Tracing Mutations in a Minibinder Against a RelE/ParE Family Toxin

The target is a bacterial type II toxin-antitoxin system RelE/ParE family toxin, and the binder is a 70-residue minibinder.

Target sequence: MIKSFRDQETQKVFSRQRSRKLPPDIQQVAYRKLRMLSNAQTLADLRIPPANRLEKLAGDRAGQYSIRINDQWRICFEWHDGGAYKVEIVDYH

Starting binder sequence: QQQQQNEAIDRLEEIFDIAWRLMLAIRRYREQHRGNEGEARRAEYYIDILERILELLERMLDEMERRQQQ

Folding the sequences together gives this model.
């Protein structure tokens, strides 16, 4: 379950509202991944499909995880208590 | 033609969501029956099949979306 969002644009995509700030060509895929994040009960659920490339982040994002939208974009989030927090669509070039 | 391609993508996205949610339900069932090895092995069998289906669906969706960006 998604418990909170980091920004309005990610929240718009999850609510099926078009974001003008995010590329239009990633928003359908981002929505699919956000729904998976919302329905996941454990972090391990997100390893499937493998293209999610579930990853524990380091450095400035230590304590966060990400799943892949494409080669450039990811969804970053914190995971605890069976929920995703501070969920954010991030340009990860 | 564009409308037909969009409708096909929408149907595949719906199927993906259903299959993934079914996979999660079976994973929960497996966890609830950890002491019953027969039921756990059965659940693992279905999870493996669903994981392969989800992989195929995502590849199809990625290919179709790539063609739309042209």
């Amino acid at each position: 379950m998604i418990k909170s969002f980091r920004d309005q644009e990610t929240q718009k995509v999850f609510s099926r509202q078009r974001s003008r700030k995010l590329p239009p060509d990633i928003q359908q895929v981002a929505y699919r991944k956000l729904r998976m994040l919302s329905n996941a009960q454990t972090l391990a659920d997100l390893r499937i499909p493998p293209a999610n490339r579930l990853e524990k982040l380091a450095g400035d994002r230590a304590g966060q995880y990400s799943i892949r939208i494409n080669d450039q974009w990811r969804i970053c989030f914190e995971w605890h208590d069976g929920g995703a927090y501070k969920v954010e669509i991030v340009d990860y070039h | 033609q564009q409308q037909q391609q969009n409708e096909a993508i929408d149907r595949l996205e719906e199927i993906f969501d259903i299959a993934w949610r079914l996979m999660l339900a079976i994973r929960r069932y497996r966890e609830q029956h950890r002491g019953n090895e027969g039921e756990a092995r059965r659940a693992e069998y279905y999870i493996d099949i669903l994981e392969r289906i989800l992989e195929l669906l995502e590849r199809m969706l990625d290919e179709m979306e790539r063609r739309q960006q042209q």

Every structure and every outcome below was computed, not measured; no experiment has checked any of these effects.

The first round combined four mutations: R21K, R27N and R28L in the binder's helix 1, and E58D in helix 2. Arg21 had hydrogen-bonded to the target's Asn39 while sitting near its like-charged Arg35. Arg27 had formed a salt bridge with the target's Asp45, Arg28 had rested on Gln41, and Glu58 had paired with Arg32 and Lys33 and touched Pro49. Predicted affinity decreased, so the baseline stayed as it was. The binder shifted in the model. Lys21 and Leu28 made no lasting contact, Asn27 met only the target's Ile48, and Asp58 kept Arg32 but lost Lys33. The loss of charge pairs probably contributed, though the four effects cannot be separated.

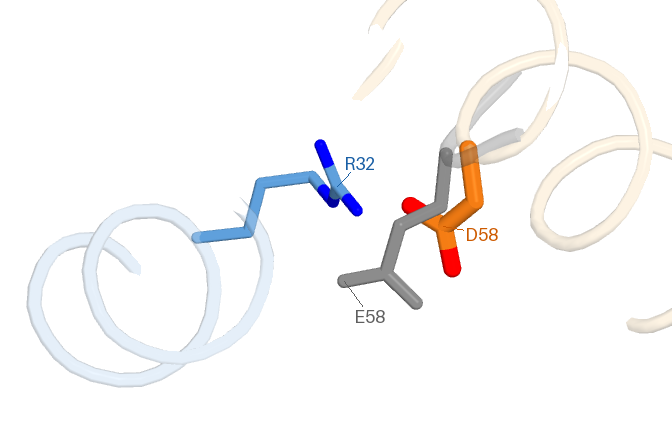
Close-up of E58D, with the old side chain gray, the new one orange and the target's Arg32 blue; the old binder is laid onto the new pose. Here and below, any dashes link polar atoms that lie close in one sampled model; the text goes by what most predictions agree on, which may be fewer bonds.

The second round made one mutation, R21N, in helix 1. As before, Arg21 hydrogen-bonded to the target's Asn39 but lay close to Arg35, another positive charge. Predicted binding was stronger, and R21N entered the baseline. Asn21 only brushed Asn39, so the gain did not come from added contacts. Relief from the repulsion between two arginines is a plausible reason.

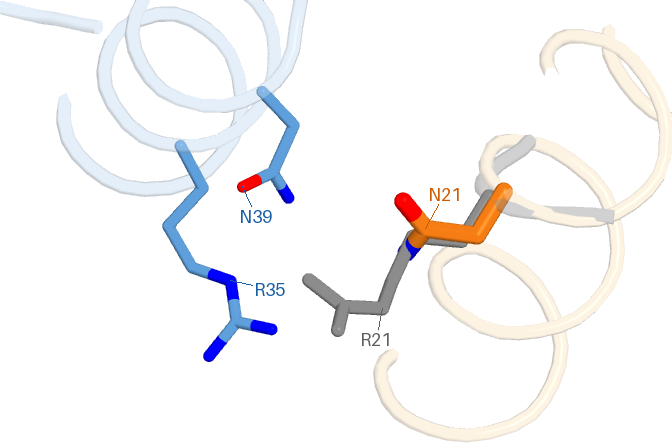
Close-up of R21N beside the target's Arg35 and Asn39.

Round three brought I9V and R27E in helix 1 with L61M and Q69I in helix 2. Ile9 had lightly touched the target's Gln28, Arg27 had paired with Asp45, Leu61 had lain against Arg32, and Gln69 had contacted Asp25. Computed binding went down sharply, and none of the four was kept. The pose moved; Val9 and Met61 kept their predecessors' neighbors, Glu27 touched Ile48, and Ile69 met Pro24 instead of Asp25. Reversing the charge at position 27, opposite a negative Asp45, likely hurt, but the other changes may have added to the damage.

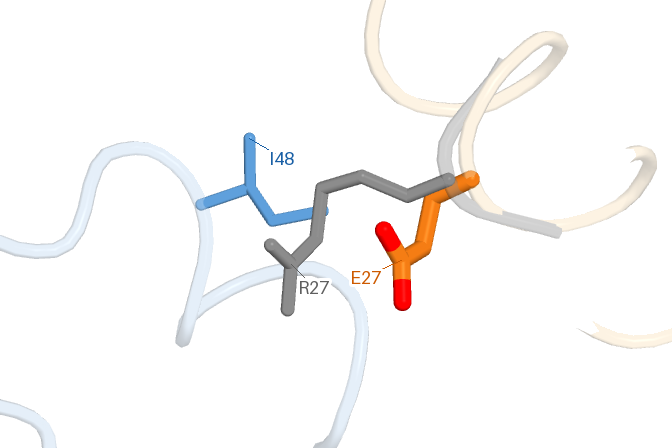
Close-up of R27E near the target's Ile48, with the old binder laid onto the new pose.

In round four, all four mutations fell in helix 1: E13D, F16Q, W20Y and N21R. Glu13 had paired with the target's Arg32; Phe16 had covered Arg32, Met36 and Pro49; Trp20 had pressed against Met36 and Leu46; Asn21 had grazed Asn39. The set was predicted to be advantageous, and all four mutations joined the baseline, returning arginine to position 21. Asp13 now paired with Arg35, and its backbone hydrogen-bonded there too. Gln16 also hydrogen-bonded to Arg35, Tyr20 kept Met36 and hydrogen-bonded to the backbone of Asp45, and Arg21 lay against Asn39. Polar groups probably suit this arginine-rich surface better than a large greasy ring, although no single mutation can claim the gain.

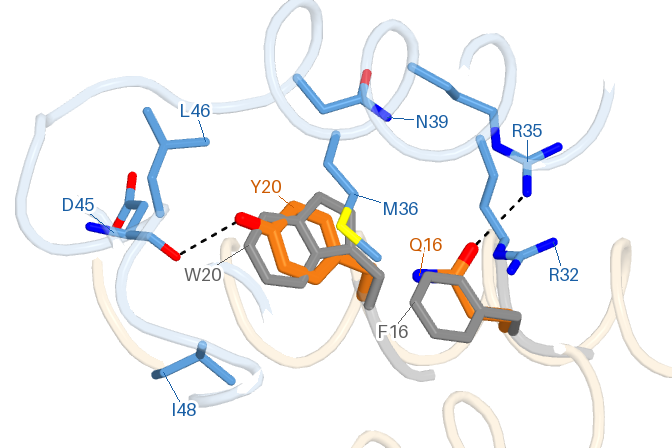
Close-up of W20Y and F16Q among the target's Arg32, Arg35, Met36, Asn39, Asp45, Leu46 and Ile48.

Round five tested L24A and R27W in helix 1 with L61V and E65Y in helix 2. Leu24 had contacted the target's Asn39 and Asp45; Arg27 had paired with Asp45 and touched Ile48; Leu61 had covered Arg32; Glu65 had paired with Arg32 and touched Gln28. This combination was expected to hurt, and the baseline was unchanged. Ala24 kept only Asp45, Trp27 only Ile48, and Tyr65 only Gln28, while Val61 just reached Arg16. The pose shifted, and Asp13 exchanged Arg35 for Arg16 and Tyr31. Two salt bridges had gone with the replaced side chains, a likely part of the cost.

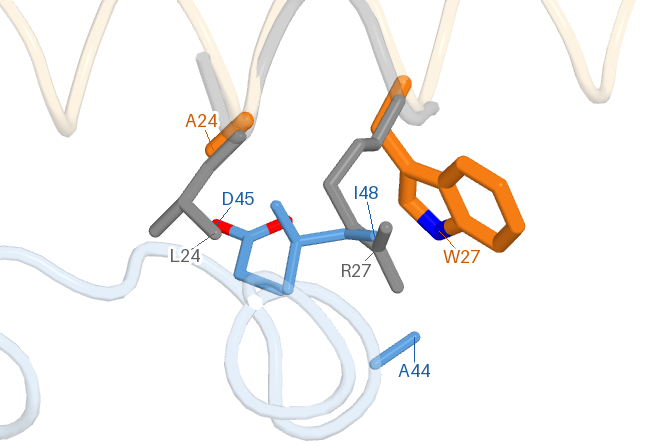
Close-up of R27W and L24A near the target's Ala44, Asp45 and Ile48, with the old binder laid onto the new pose.

The sixth round paired Y20R and R27Y in helix 1 with E51A and D62S in helix 2. Tyr20 had touched the target's Met36 and hydrogen-bonded to the backbone of Asp45. Arg27 had held Asp45 and Ile48, Glu51 had rested on Ile48, and Asp62 had paired with Arg32. Predicted binding was much weaker, and the set was dropped. Arg20 actually gained neighbors, reaching Ile48 and Pro49 as well. Tyr27, however, kept only Ile48, Ala51 touched nothing lasting, and Ser62 had only a hydrogen bond to Arg32. Lost charge pairing may explain some of this, but the contacts at position 20 do not account for the size of the drop.

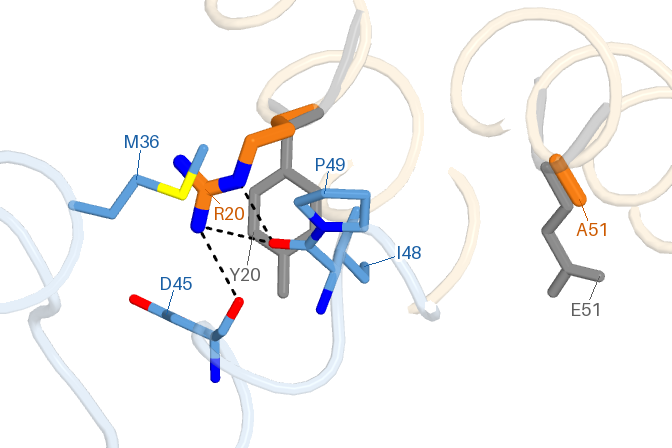
Close-up of Y20R and E51A near the target's Met36, Asp45, Ile48 and Pro49, with the old binder laid onto the new pose.

Round seven changed helix 1 alone, with I9V, Q16M, R27Q and R28Q. Ile9 had grazed the target's Gln28; Gln16 had contacted Arg32 and hydrogen-bonded to Arg35; Arg27 had paired with Asp45 and touched Ile48; Arg28 had also paired with Asp45 and lain on Gln41. Predicted affinity decreased greatly, leaving the baseline in place. Met16 turned to Met36 and Pro49, while Gln27 and Gln28 made only light contact. Neutral glutamines cannot form the salt bridges that the arginines made to Asp45, which probably mattered.

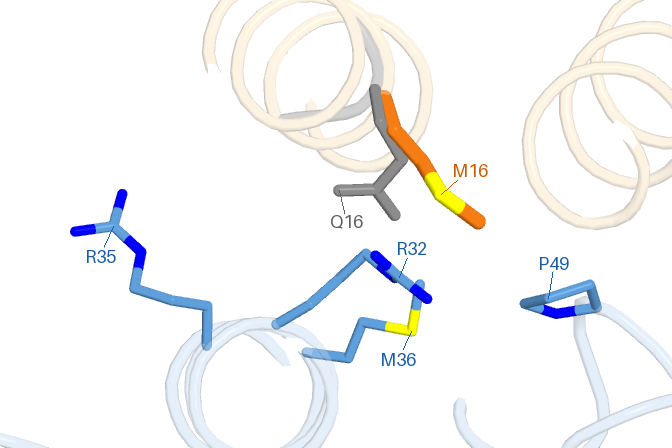
Close-up of Q16M near the target's Arg32, Arg35, Met36 and Pro49.

Round eight introduced Q16A, R21K and R27L in helix 1 and Q69L in helix 2. Gln16 and Arg27 had the contacts just described, Arg21 had lain against the target's Asn39, and Gln69 against Asp25. Computed binding went down, and nothing was carried forward. Ala16 reached no target residue reliably, Leu27 kept Ile48 but not the Asp45 salt bridge, and Lys21 and Leu69 held their old neighbors. The likeliest losses are the polar links at positions 16 and 27, though this set cannot rank them.

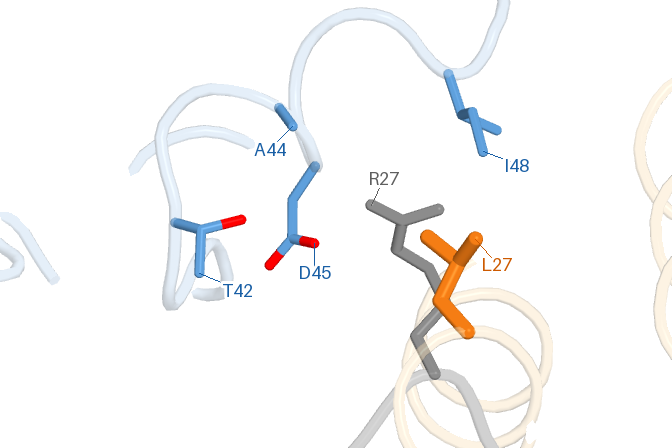
Close-up of R27L near the target's Thr42, Ala44, Asp45 and Ile48.

The ninth round held M23E and R28W in helix 1 with E65D and Q69N in helix 2. Met23 had sat on the target's Ile48, Arg28 had paired with Asp45 and touched Gln41, Glu65 had paired with Arg32 and touched Gln28, and Gln69 had met Asp25. The set was predicted to be strongly damaging and was not kept. The model could not place this variant reliably, so its new contacts cannot be read. A charged glutamate facing greasy Ile48 is one possible problem among several.

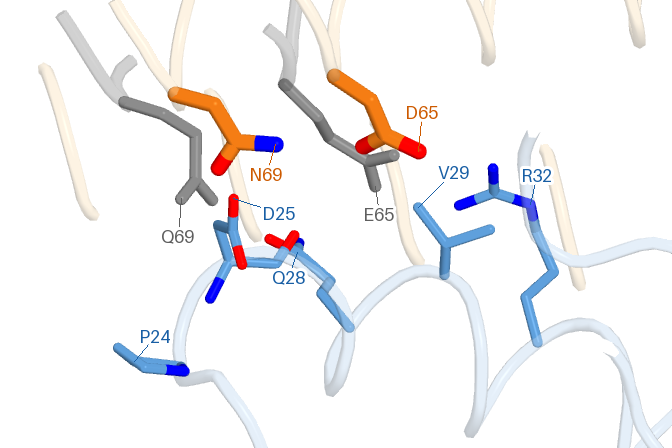
Close-up of E65D and Q69N near the target's Pro24, Asp25, Gln28, Val29 and Arg32, with the variant laid onto the earlier design's pose.

Round ten isolated Y20R in helix 1. Tyr20 had contacted the target's Met36 and hydrogen-bonded to the backbone of Asp45. Alone, the mutation was expected to hurt badly, and tyrosine stayed in the baseline. No trustworthy placement emerged, so the new contacts are unknown. Arginine's positive charge, on a target surface already rich in arginine, may be the reason.

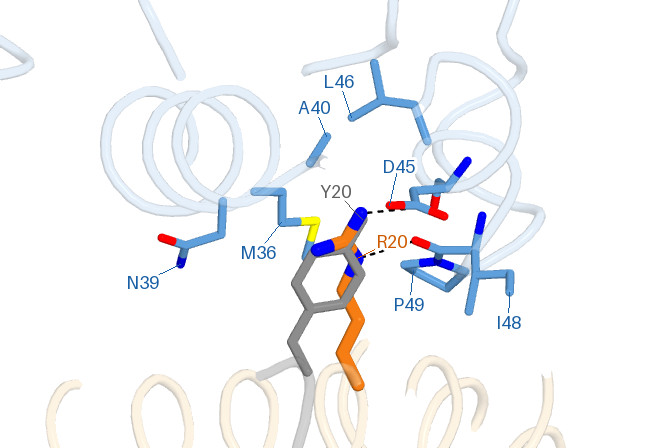
Close-up of Y20R near the target's Met36, Asn39, Ala40, Asp45, Leu46, Ile48 and Pro49.

Round eleven was another single mutation, D17V, in helix 1. Asp17 had formed a salt bridge with the target's Arg35 and lain against it. Predicted binding was far weaker, so aspartate remained. Val17 still touched Arg35, but without a charge it could not keep the salt bridge. Asp13 also swapped Arg35 for Arg32, and Gln16 lost its hydrogen bond to Arg35. Losing negative charge beside Arg35 is the probable cause.

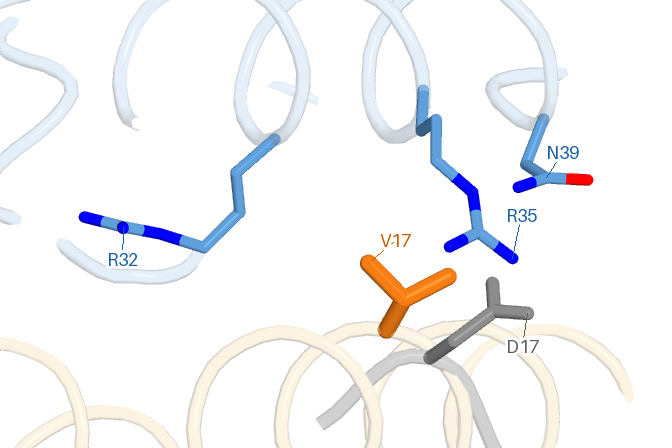
Close-up of D17V near the target's Arg32, Arg35 and Asn39.

Round twelve placed I9T, Q16M, D17H and R28M together in helix 1. Ile9 had grazed the target's Gln28, Gln16 had served Arg32 and Arg35, Asp17 had paired with Arg35, and Arg28 had paired with Asp45 and touched Gln41. Predicted affinity fell steeply, and the baseline did not change. Thr9 still grazed Gln28, Met16 moved to Met36 and Pro49, His17 touched Arg35 without a salt bridge, and Met28 only skimmed Gln41. The lost charge pairs at positions 17 and 28 offer a reasonable, but not isolated, explanation.

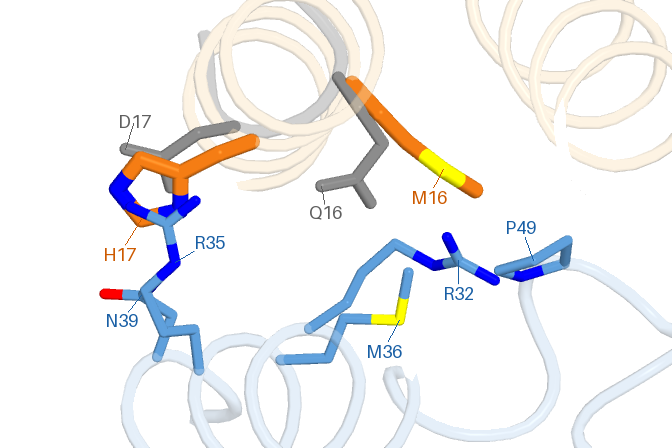
Close-up of Q16M and D17H near the target's Arg32, Arg35, Met36, Asn39 and Pro49.

Round thirteen joined L24M and R28E in helix 1 with E55L and E65D in helix 2. Leu24 had contacted the target's Asn39 and Asp45, Arg28 had paired with Asp45 and touched Gln41, Glu55 had rested on Pro50, and Glu65 had paired with Arg32 and touched Gln28. Computed binding dropped by a large margin, and all four were set aside. Met24 kept Asp45 only, Glu28 barely met Gln41, Leu55 held Pro50, and Asp65 kept its Arg32 salt bridge. Placing a negative glutamate where arginine had paired with Asp45 probably contributed.

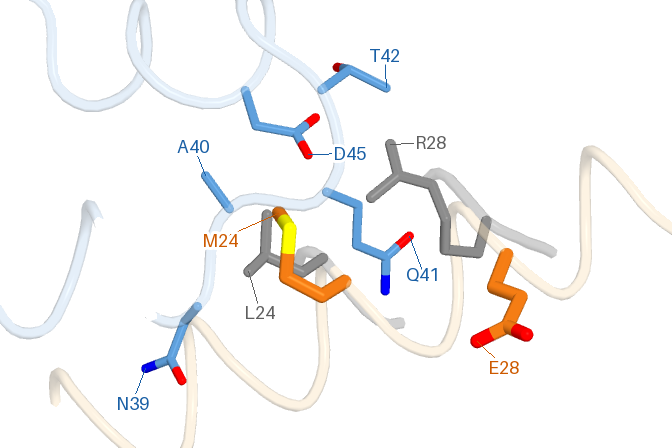
Close-up of L24M and R28E near the target's Asn39, Ala40, Gln41, Thr42 and Asp45.

Round fourteen combined D13F, D17E and R27Q in helix 1 with E55G in helix 2. Asp13 had paired with the target's Arg35 and hydrogen-bonded to it through its backbone; Asp17 had also paired with Arg35; Arg27 had held Asp45 and Ile48; Glu55 had met Pro50. The mutations were predicted to be damaging together, and the baseline stood. Phe13 lay over Tyr31, Arg32 and Arg35, while Glu17 kept the Arg35 salt bridge and added a hydrogen bond to Asn39. Gln27 and Gly55 made only faint contact. The salt bridges lost at positions 13 and 27 may outweigh the new contacts.

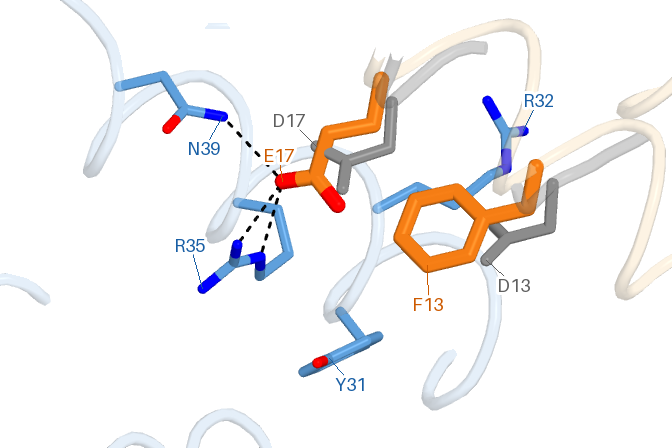
Close-up of D13F and D17E near the target's Tyr31, Arg32, Arg35 and Asn39.

In round fifteen, helix 1 received Q16D, D17T and R27K, and helix 2 received E65D. Gln16 had contacted the target's Arg32 and Arg35, Asp17 had paired with Arg35, Arg27 had paired with Asp45 and touched Ile48, and Glu65 had paired with Arg32 and touched Gln28. Predicted binding became much weaker, and no mutation was retained. The modelled placement was too uncertain to interpret. Threonine's lack of charge at position 17 fits the loss, but the predicted contacts cannot confirm it.

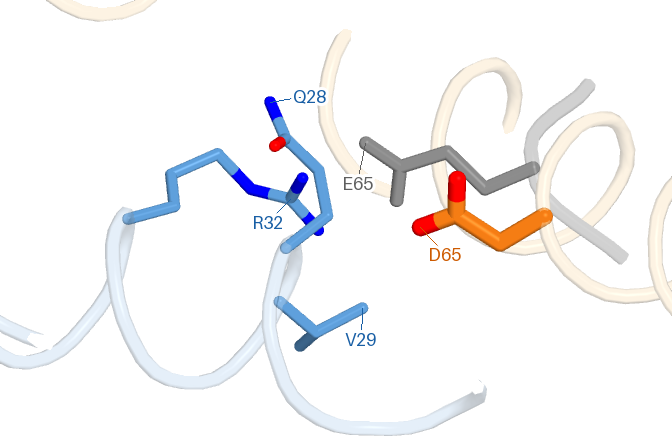
Close-up of E65D near the target's Gln28, Val29 and Arg32.

Round sixteen tried Q16Y in helix 1 with E51L, E65D and Q69R in helix 2. Gln16 had bridged the target's Arg32 and Arg35, Glu51 had touched Ile48, Glu65 had paired with Arg32 and met Gln28, and Gln69 had contacted Asp25. The group was expected to hurt severely, so the baseline persisted. Tyr16 met Arg32 and Met36, Leu51 only grazed Ile48, Asp65 lost its salt bridge, and Arg69 still touched Asp25. Asp13 also let go of Arg35. Weaker charge pairing with the target's arginines is a likely factor, with blame shared across the set.

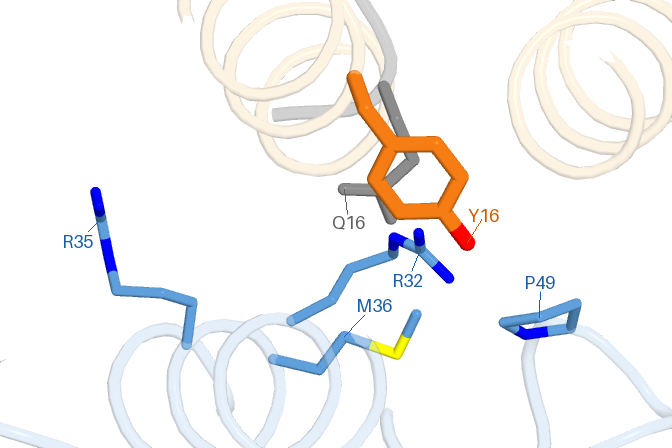
Close-up of Q16Y near the target's Arg32, Arg35, Met36 and Pro49.

Round seventeen made the single mutation Q5I, near the start of helix 1. Gln5 had no lasting contact with the target. Predicted affinity increased, and Q5I joined the baseline. Ile5 did not touch the target either, and Asp62 even lost its salt bridge with Arg32. The contacts therefore do not explain the gain.

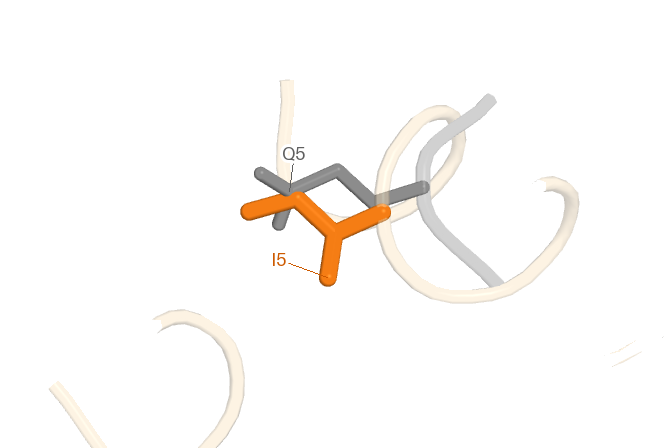
Close-up of Q5I, with no target residue close enough to be drawn.

Round eighteen put A19T and M23I in helix 1 and E55L and E65D in helix 2. Ala19 had made no lasting contact, Met23 had sat on the target's Ile48, Glu55 had met Pro50, and Glu65 had paired with Arg32 and hydrogen-bonded to Gln28. Predicted binding was stronger, and all four mutations were carried forward. Thr19 remained without a lasting contact, Ile23 kept Ile48, Leu55 lightly touched Pro49 and Pro50, and Asp65 preserved both of Glu65's interactions. Elsewhere, Asp13 added a salt bridge to Arg32, Asp17 a hydrogen bond to Asn39, and Tyr20 one to the backbone of Ile48. These extra polar links may underlie the gain, but which mutation brought them is unclear.

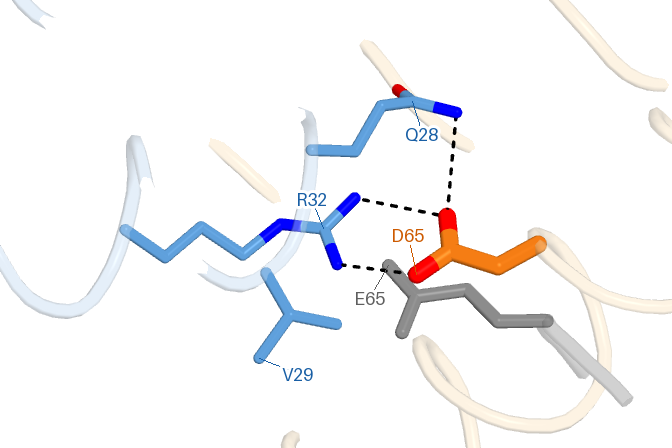
Close-up of E65D near the target's Gln28, Val29 and Arg32.

Round nineteen changed one helix 1 residue, L24K. Leu24 had nestled against the target's Asn39 and Asp45. Computed binding went down sharply, so leucine was kept. Lys24 hydrogen-bonded to the backbone of Asn39 and still touched Asp45, yet Asp13, Gln16 and Tyr20 each lost a hydrogen bond. Swapping a greasy side chain for a charged one probably disturbed the fit here, despite the nearby negative Asp45.

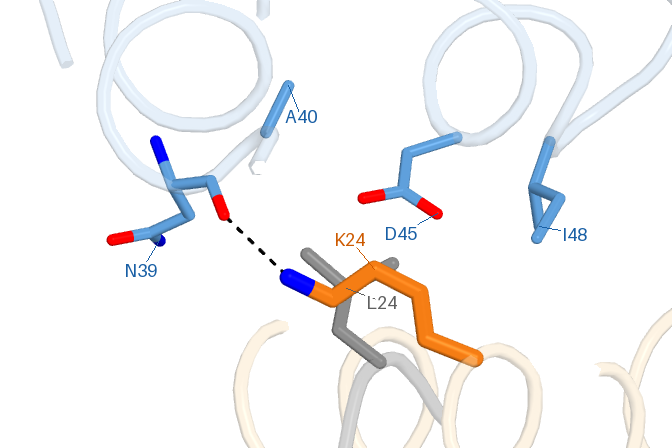
Close-up of L24K near the target's Asn39, Ala40, Asp45 and Ile48.

The best design overall is the baseline from round eighteen, whose predicted binding is far stronger than the starting design's. It differs from the start by Q5I, E13D, F16Q, A19T, W20Y, M23I, E55L and E65D; position 21 is arginine again.

Final binder sequence: QQQQINEAIDRLDEIQDITYRLILAIRRYREQHRGNEGEARRAEYYIDILERILLLLERMLDEMDRRQQQ

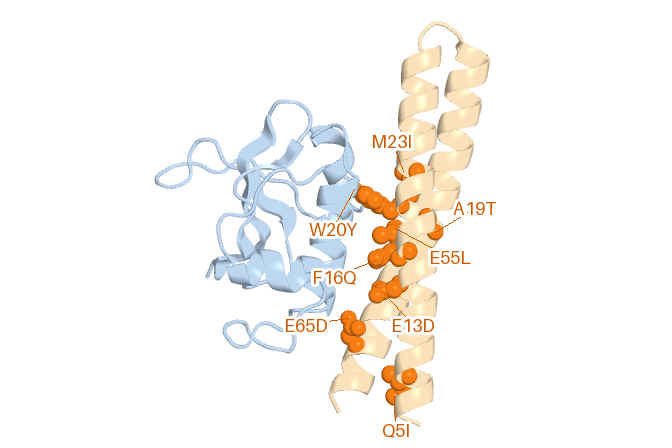
The whole final complex, with the target pale blue, the binder pale orange and the side chains that differ from the start shown as orange spheres.

Taken together, the predictions favor a binder whose helix 1 carries most of the interface and matches the target's charges. Facing Arg32 and Arg35, positions 13 and 17 should be acidic. The evidence is firmest at 17, where valine alone was strongly damaging. Position 16 seems to suit glutamine, since sets with methionine, alanine, aspartate or tyrosine there all fared worse, though none was tested alone.

Position 20 favors tyrosine, which combines an aromatic face for Met36 with hydrogen bonds to the backbone of Asp45 and Ile48; arginine there is best avoided. Position 24 wants leucine, and lysine alone was costly. Near Asp45, arginines at 27 and 28 look valuable: every set replacing either one lost ground, but always alongside other changes. Position 23 appears to need a greasy side chain against Ile48.

Helix 2 adds support, with an acid at 65 for Arg32 and Gln28, and glutamine at 69 beside Asp25. Aspartate at 65 appeared in both failing and successful sets, so its own effect is unresolved. So is the choice at 21, where asparagine helped alone and arginine later returned within a successful set. Finally, Q5I is a reminder that a mutation can be predicted to help without touching the target, for reasons the contacts do not show.